Scientist: The binder covers a partly hydrophobic, partly acidic surface of helices and loops near the C-terminus of a Saccharothrix acyl carrier protein. It is an antibody Fv, with heavy (HC) and light (LC) chains each numbered sequentially.

Target: MSVEIVNAISTVIRELIPEYEGDIDLSSNFEEMGVDSLSRVDLVVALEREFSVTIPDSVLAELTTVGDLVAFVESAETAGSVAR

Starting design: VH: QVQLQESGPGLVKPSETLSLTCTVSGGSIGIKFLIWGWIRQPPGKGLEWIGSIFYSGSTNYNPSLKSRVTISVDTSKNQFSLKMNSMTAADTAVYYCARLGIQYIPETDTLRPSRVAYWGQGTLVTVSS VL: QSALTQPPSVSGAPGQRVAISCTGSSANIGAGNNVHWYQQLPRTAPKLLIYGNSKRPSGVPDRFSGSQSGTSASLVITGLQPEDEADYFCQSYDNSINGLVFGTGTKVTVL

Computed backbone of the complex, before any changes:
């Protein structure tokens, strides 16, 4: 799960920021990689679709590192159809 | 892979305070959006949720235990802990630390614990005179 | 403490189907809160078996399935195997305590 999520994040970041040449791992900082607020939205939408999770704006605003995003996606649970 | 290990005394005298520590390896406890918990199981019986602590430090406790329980985090040691006051024979159980899943509740814009994603190995605590 | 109700035991021969019920209330399963299931082999910690009512973690065979309706949930084991002999617990979130609630547990015996 975590490796799969990191790989998905890396793939999307490479597409969004093709000029970024550094490594992408759990400690990677979004600001340092040049992942601005618009790119973070695109990244989040891609992950929501691939992993069938909801990443709310309040969580998006708190994300600092790839590790934060991986932890949220890995541990997140889709709400039941009635409780949404 | 994240692993959880409980440590602490296996024997506690009645009326004394239980103190348990959970050491987290294979991951950082300081990563945001993680929820940590304690669950116990009396020998031959079912599971009881004791309480949870969010990455933010916010805690929720089982109302039946709330007056005697404190859960805390030490990020510098990659650990979280359980203290339970006024132990009695009824508190004899296997104690598990845990990493919990997270669920977003749109109606209140809040996060809450959901499933038990990772269980510790468990430690037996016996309360005996 | 609130608890979700499960039958104390069920049994079946190898290859048969067994089902374990989990009954809650309007404060938990009836509120639309998801149900999760754990397998506890003898002398071991519980292990996540089913989450989000019906999803299987990696490594859990597809002979395990879960469902939820109304205030109840069900775990079904098809093609029962000797290694399935264990205790099984359901779990949900309870709105009245703002916390987790577990089922009373079911021992599955393979005949």
């Amino acid at each position: 799960m975590s490796v799969e999520i990191v790989n998905a994040i890396s793939t999307v970041i490479r597409e969004l920021i093709p000029e970024y040449e550094g490594d992408i791992d759990l400690s990677s900082n979004f600001e340092e990689m040049g992942v601005d607020s618009l790119s973070r939205v695109d990244l989040v939408v891609a992950l929501e679709r691939e992993f069938s999770v909801t990443i709310p704006d309040s969580v998006l605003a708190e994300l600092t590192t790839v590790g934060d995003l991986v932890a949220f996606v890995e541990s997140a649970e889709t709400a039941g159809s009635v409780a949404r | 892979q994240v692993q959880l290990q409980e440590s602490g005394p296996g024997l506690v005298k009645p009326s004394e305070t239980l103190s348990l520590t959970c050491t987290v390896s294979g991951g950082s406890i300081g990563i945001k959006f993680l929820i940590w918990g304690w669950i116990r199981q009396p020998p031959g019986k079912g599971l009881e949720w004791i309480g949870s602590i969010f990455y933010s430090g916010s805690t929720n406790y089982n109302p039946s235990l709330k007056s005697r329980v404190t859960i805390s985090v030490d990020t510098s040691k990659n650990q979280f802990s359980l203290k339970m006051n006024s132990m009695t024979a009824a508190d004899t159980a296997v104690y598990y630390c845990a990493r919990l899943g997270i669920q977003y509740i749109p109606e209140t814009d809040t996060l809450r614990p959901s499933r038990v994603a990772y269980w510790g190995q468990g430690t037996l605590v016996t309360v005996s005179s | 403490q609130s608890a979700l109700t499960q039958p104390p035991s069920v049994s079946g021969a190898p290859g048969q189907r067994v089902a374990i019920s989990c009954t809650g209330s309007s404060a938990n399963i009836g509120a639309g809160n998801n149900v999760h299931w754990y397998q506890q082999l003898p002398r071991t910690a519980p292990k996540l078996l089913i989450y989000g009512n019906s999803k299987r973690p990696s490594g859990v065979p597809d002979r395990f399935s879960g469902s939820q309706s109304g205030t109840s949930a069900s775990l079904v084991i098809t093609g029962l195997q000797p290694e399935d002999e264990a205790d099984y617990f359901c779990q949900s979130y309870d709105n009245s305590i703002n916390g987790l609630v577990f089922g009373t547990g079911t021992k599955v015996t393979v005949l």

What holds them together?

Colleague: All structures and binding effects here are model predictions, with no assay behind them. HC Phe33 lies against target Val59, Glu62, Leu63, Asp68 and Phe72, while HC Ile102 makes backbone hydrogen bonds with target Ser75 and Glu77. Each mutant is compared with the reference, the best design so far.

Scientist: What about HC Phe33Leu with LC Asn34Thr? Besides that phenylalanine's contacts, the asparagine hydrogen-bonds to target Glu77 and the Thr78 backbone.

Colleague: The pair is predicted to destabilize the complex greatly. No reliable pose emerges, so neither mutation can be singled out.

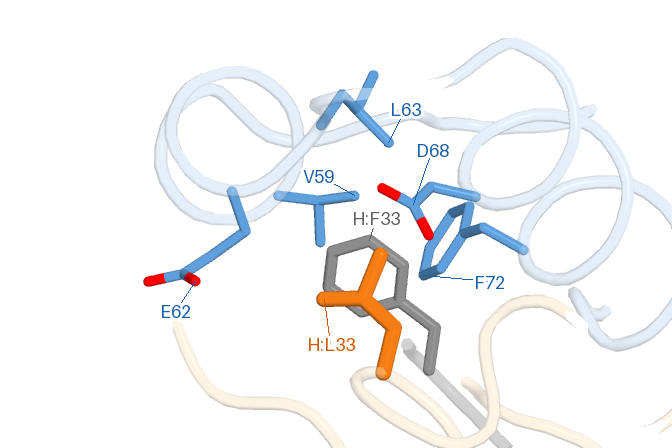
HC Phe33Leu by target Val59, Leu63 and Phe72, with the old side chain gray, the new one orange and target residues blue. Each close-up shows one of several predicted models, with close polar atoms joined by dashes; the text follows the consensus of the predictions, so the two can differ.

Scientist: HC Leu34 rests on target Ala71. How does Leu34Phe fare?

Colleague: Predicted binding is essentially unchanged, so leucine stays. The ring rests on the same alanine, apparently an equivalent contact.

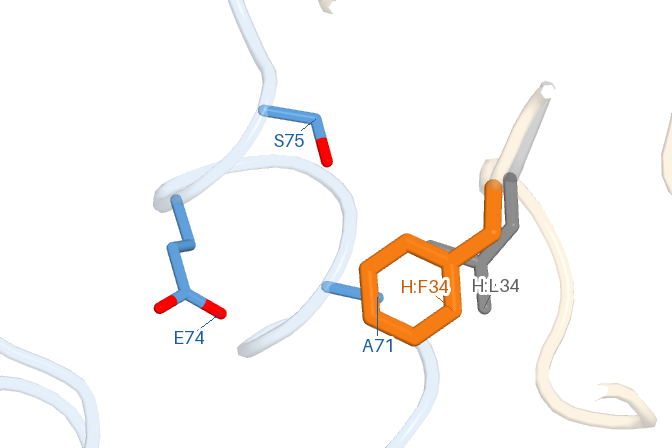
HC Leu34Phe by target Ala71, Glu74 and Ser75.

Scientist: And LC Gly32Thr, where glycine grazes target Gly80, Val82 and Ala83?

Colleague: It comes out level in the prediction and isn't kept. Threonine meets target Ala79, and LC Ala31 gains a backbone hydrogen bond with target Gly80, without evident benefit.

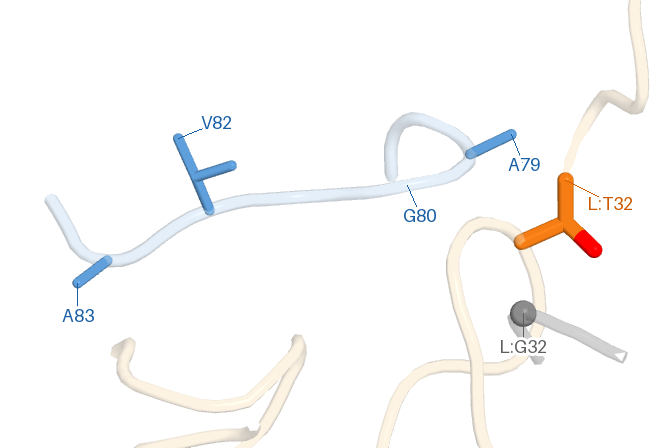
LC Gly32Thr by target Ala79, Gly80, Val82 and Ala83.

Scientist: HC Ile31 only brushes target Gly67, Asp68 and Ala71. What does Ile31Tyr do?

Colleague: It is predicted to boost binding and becomes the reference. Tyrosine packs against target Leu26 and Gly67 and hydrogen-bonds to the Ser27 backbone. Glycine's lack of a side chain probably lets the flat ring settle close to the helix.

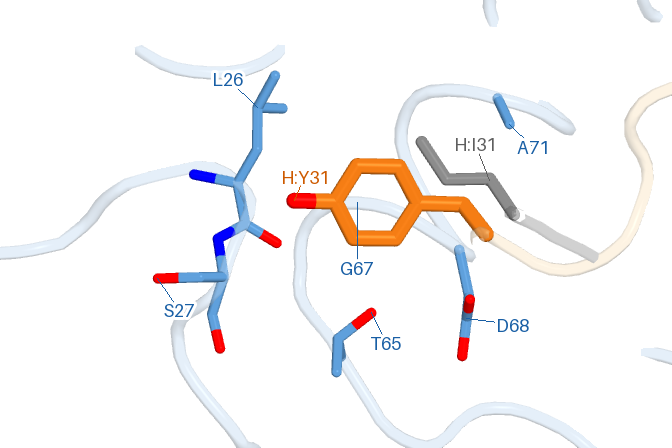
HC Ile31Tyr by target Leu26, Ser27 and Gly67.

Scientist: What about LC Gly52Gln? That glycine hardly reaches target Glu77.

Colleague: This mutant comes out ahead in the prediction, so Gln52 joins Tyr31 in the reference. It lies along target Glu77 and Thr78 and hydrogen-bonds to the Thr78 backbone. HC Gln103 gains a hydrogen bond to that glutamate, while HC Ser114 and Arg115 lose their bonds to it. A neutral amide plausibly fills space here without adding charge.

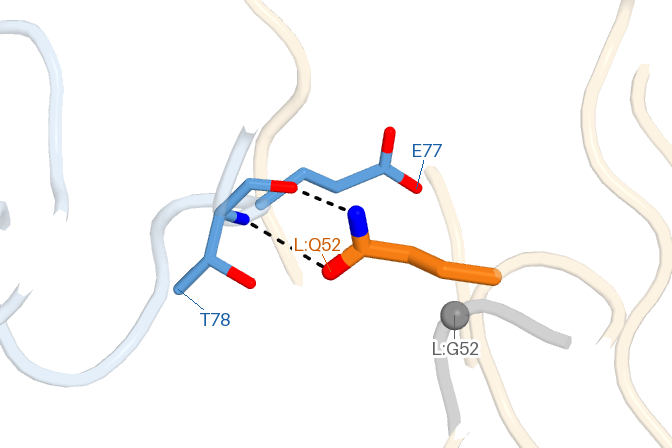
LC Gly52Gln by target Glu77 and Thr78.

Scientist: Suppose we combine HC Phe33Tyr and HC Arg115Gln. The ring still covers its patch around target Val59 and Phe72, and the arginine skims Glu74 through Glu77.

Colleague: They are predicted to diminish binding severely, and the reference stands. There is no trustworthy pose to inspect. Burying a hydroxyl in that patch could be costly, but the arginine changes too.

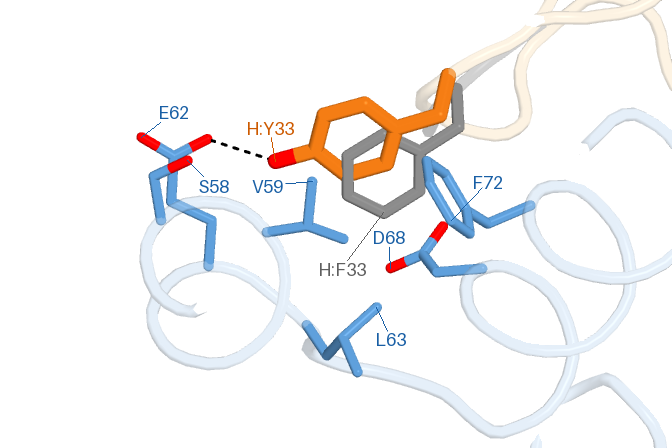
HC Phe33Tyr by target Val59, Leu63 and Phe72.

Scientist: How about HC Leu34Pro with HC Ile102Trp? Leucine touches target Ala71, and isoleucine sits on Ser75 while making its backbone bonds.

Colleague: That mutant falls far behind in the prediction and is dropped. Tryptophan keeps those bonds and adds target Phe72 and Ala76, but proline scarcely reaches Ala71, and HC Tyr118 loses a hydrogen bond to target Glu74. Proline may distort the loop, though either mutation could be responsible.

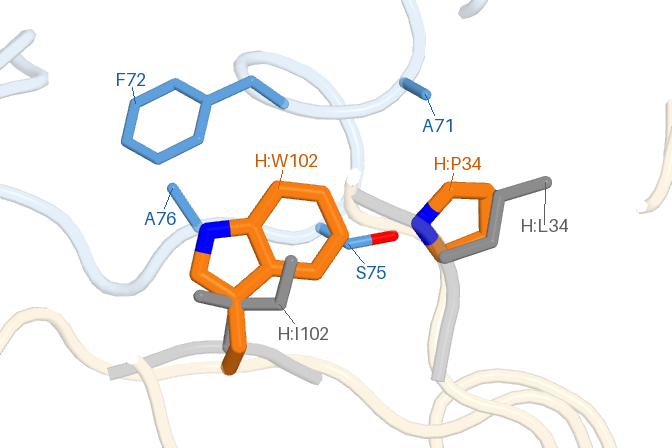
HC Leu34Pro and Ile102Trp by target Ala71, Phe72, Ser75 and Ala76.

Scientist: And HC Leu34Val alone, at that same contact with target Ala71?

Colleague: It is predicted to destabilize the complex sharply, so leucine remains. Valine barely meets the alanine. Since leucine and phenylalanine both reach it, side-chain length seems to matter.

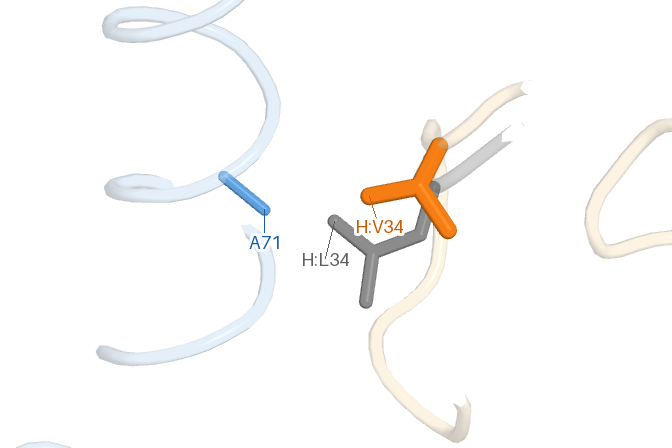
HC Leu34Val by target Ala71.

Scientist: HC Arg115 has only glancing contact with target Glu74 through Glu77. What happens with Arg115Gly?

Colleague: It comes out behind in the prediction and isn't retained. The pose shifts, glycine just grazes target Thr78, and HC Ile102 and Gln103 lose hydrogen bonds to target Glu77. Arginine may support the loop's shape or offset the nearby negative charge.

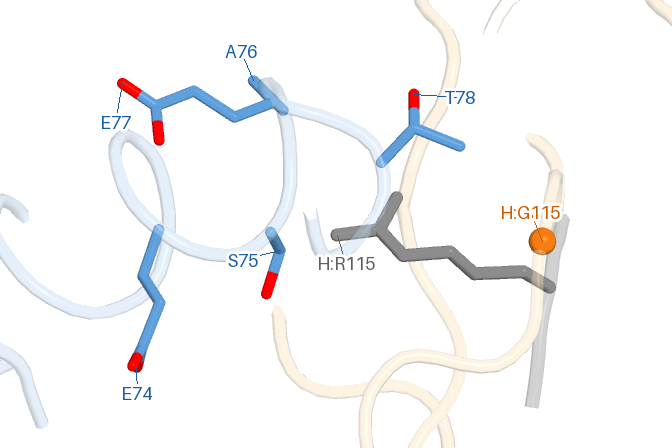
HC Arg115Gly by target Glu74 through Thr78.

Scientist: LC Lys55 hydrogen-bonds to target Thr78. How does Lys55Arg compare?

Colleague: Predicted binding holds steady, and we keep lysine. Arginine bonds to the target Ala79 backbone instead, seemingly an even trade.

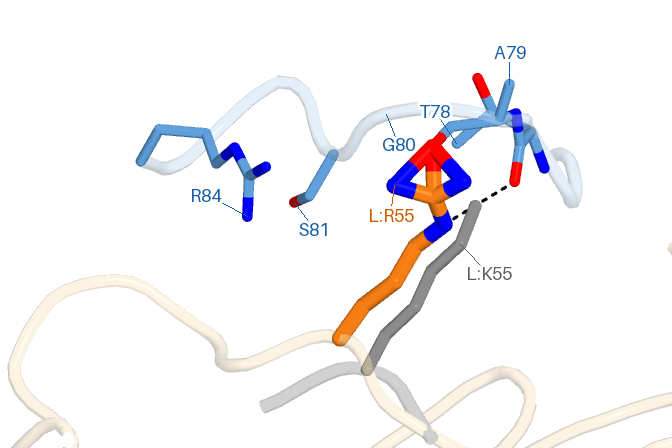
LC Lys55Arg by target Thr78 and Ala79.

Scientist: What of HC Tyr31Ser with HC Ser114Phe? Tyrosine covers target Leu26 and Gly67, and serine touches Glu77.

Colleague: Together they are predicted to diminish binding greatly, and neither is kept. Phe114 still touches target Glu77, but Ser31 merely brushes Asp68. Hydrogen bonds from HC Asp109 to target Ser58 and LC Gln52 to target Thr78 disappear. Losing the tyrosine's packing probably contributes, though its share isn't isolated.

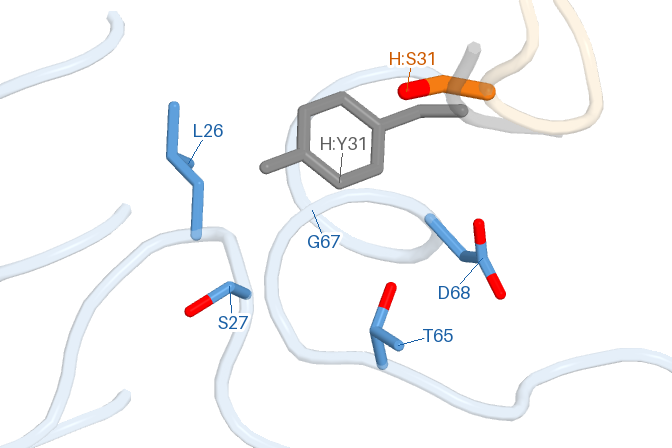
HC Tyr31Ser by target Leu26, Gly67 and Asp68.

Scientist: LC Gln52 lies against target Glu77 and Thr78. What does Gln52Asp do?

Colleague: It is predicted to destabilize the complex, so glutamine stays. Aspartate keeps the bond to the target Thr78 backbone and adds others to Thr78 and Ser81, but brings negative charge close to Glu77. Repulsion probably outweighs the extra bonds.

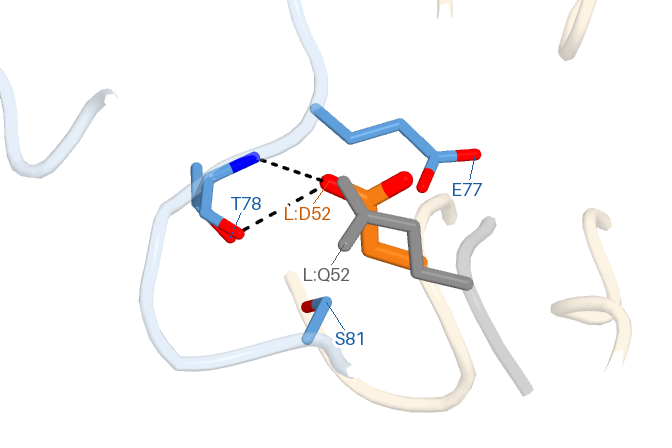
LC Gln52Asp by target Glu77, Thr78 and Ser81.

Scientist: And HC Leu111Tyr, where leucine rests on target Val59?

Colleague: It comes out far behind in the prediction and is set aside. Tyrosine reaches both target Val59 and Phe72, and the LC gains hydrogen bonds. However, HC Phe33 loses target Leu63 and Asp68, and HC Tyr31 loses target Leu26. The larger side chain may push those neighbors out of place.

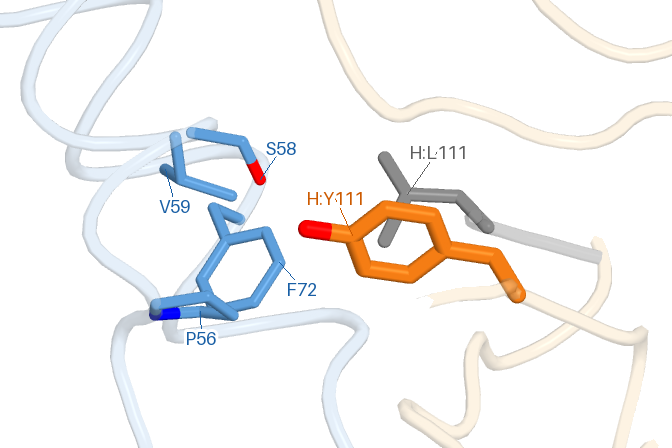
HC Leu111Tyr by target Val59 and Phe72.

Scientist: What about HC Tyr31Trp, replacing the ring on target Leu26 and Gly67?

Colleague: It is predicted to diminish binding steeply, so tyrosine stays. Tryptophan keeps both contacts and adds target Ala71, yet HC Phe33 again loses target Leu63 and Asp68. The site seems to suit tyrosine's size, with a bigger ring unseating its neighbor.

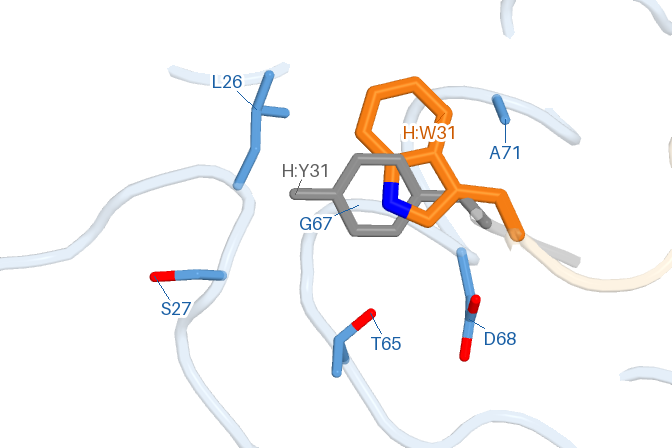
HC Tyr31Trp by target Leu26, Gly67 and Ala71.

Scientist: How does HC Ala117Ile fare with LC His36Pro? Alanine has no consistent target contact, and histidine just grazes target Glu77.

Colleague: The pair is predicted to stabilize the complex and becomes the reference. Ile117 packs against target Ser75, while Pro36 makes no lasting contact. HC Arg99 and Tyr104 gain hydrogen bonds to the target backbone at Ala71 and Glu77, respectively, and HC Leu111 meets target Phe72. HC Gln103 and Ser114 let go of target Glu77. The HC loop may seat better, but neither mutation can take the credit alone.

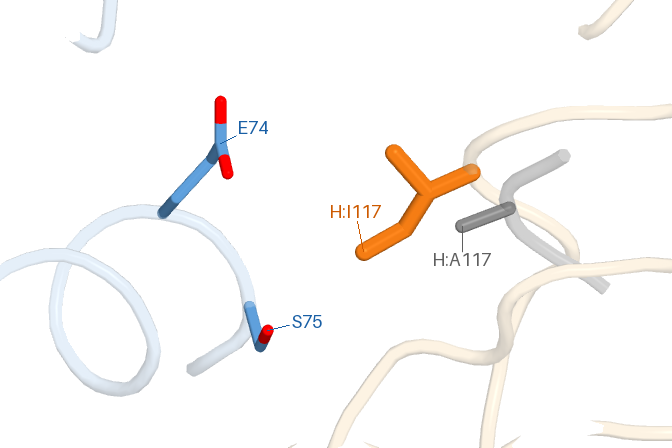
HC Ala117Ile by target Glu74 and Ser75.

Scientist: Which design is best overall?

Colleague: That one, far ahead of the start in the prediction. It carries HC Ile31Tyr and Ala117Ile with LC His36Pro and Gly52Gln.

Final design: VH: QVQLQESGPGLVKPSETLSLTCTVSGGSIGYKFLIWGWIRQPPGKGLEWIGSIFYSGSTNYNPSLKSRVTISVDTSKNQFSLKMNSMTAADTAVYYCARLGIQYIPETDTLRPSRVIYWGQGTLVTVSS VL: QSALTQPPSVSGAPGQRVAISCTGSSANIGAGNNVPWYQQLPRTAPKLLIYQNSKRPSGVPDRFSGSQSGTSASLVITGLQPEDEADYFCQSYDNSINGLVFGTGTKVTVL

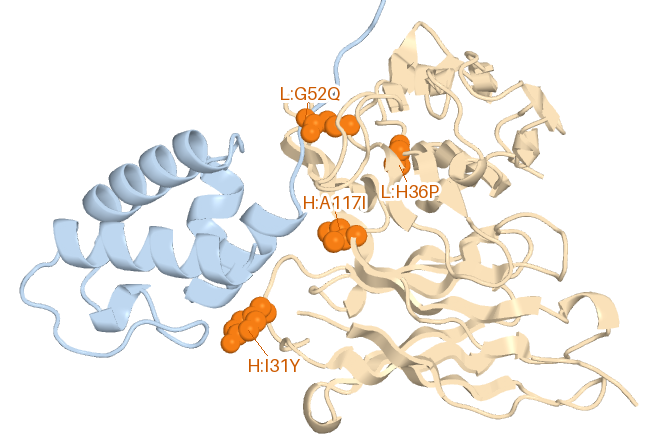
The whole final complex, with the target pale blue, the binder pale orange and side chains differing from the start as orange spheres.

Scientist: So what does this target want from a binder?

Colleague: The predictions favor closely fitted packing on its helices. That means tyrosine at HC 31 over target Leu26 and Gly67, leucine or phenylalanine at HC 34 to reach target Ala71, and leucine at HC 111. Phenylalanine at HC 33 fills the central patch, although its replacements appear only alongside other mutations.

Around that core, they favor positive or neutral polar partners: HC Lys32 at target Glu62, Thr64 and Asp68, HC Arg99 at target Glu74, and HC Arg115 with LC Asn34 and Gln52 around target Glu77. HC Ile102 and Tyr104 add backbone pairing, and HC Ile117 with LC Pro36 is favored as a pair.

They disfavor negative charge at LC 52, a short side chain at HC 34, glycine at HC 115, and extra bulk at HC 31 or 111 that gains a contact while HC Phe33 loses part of its hold.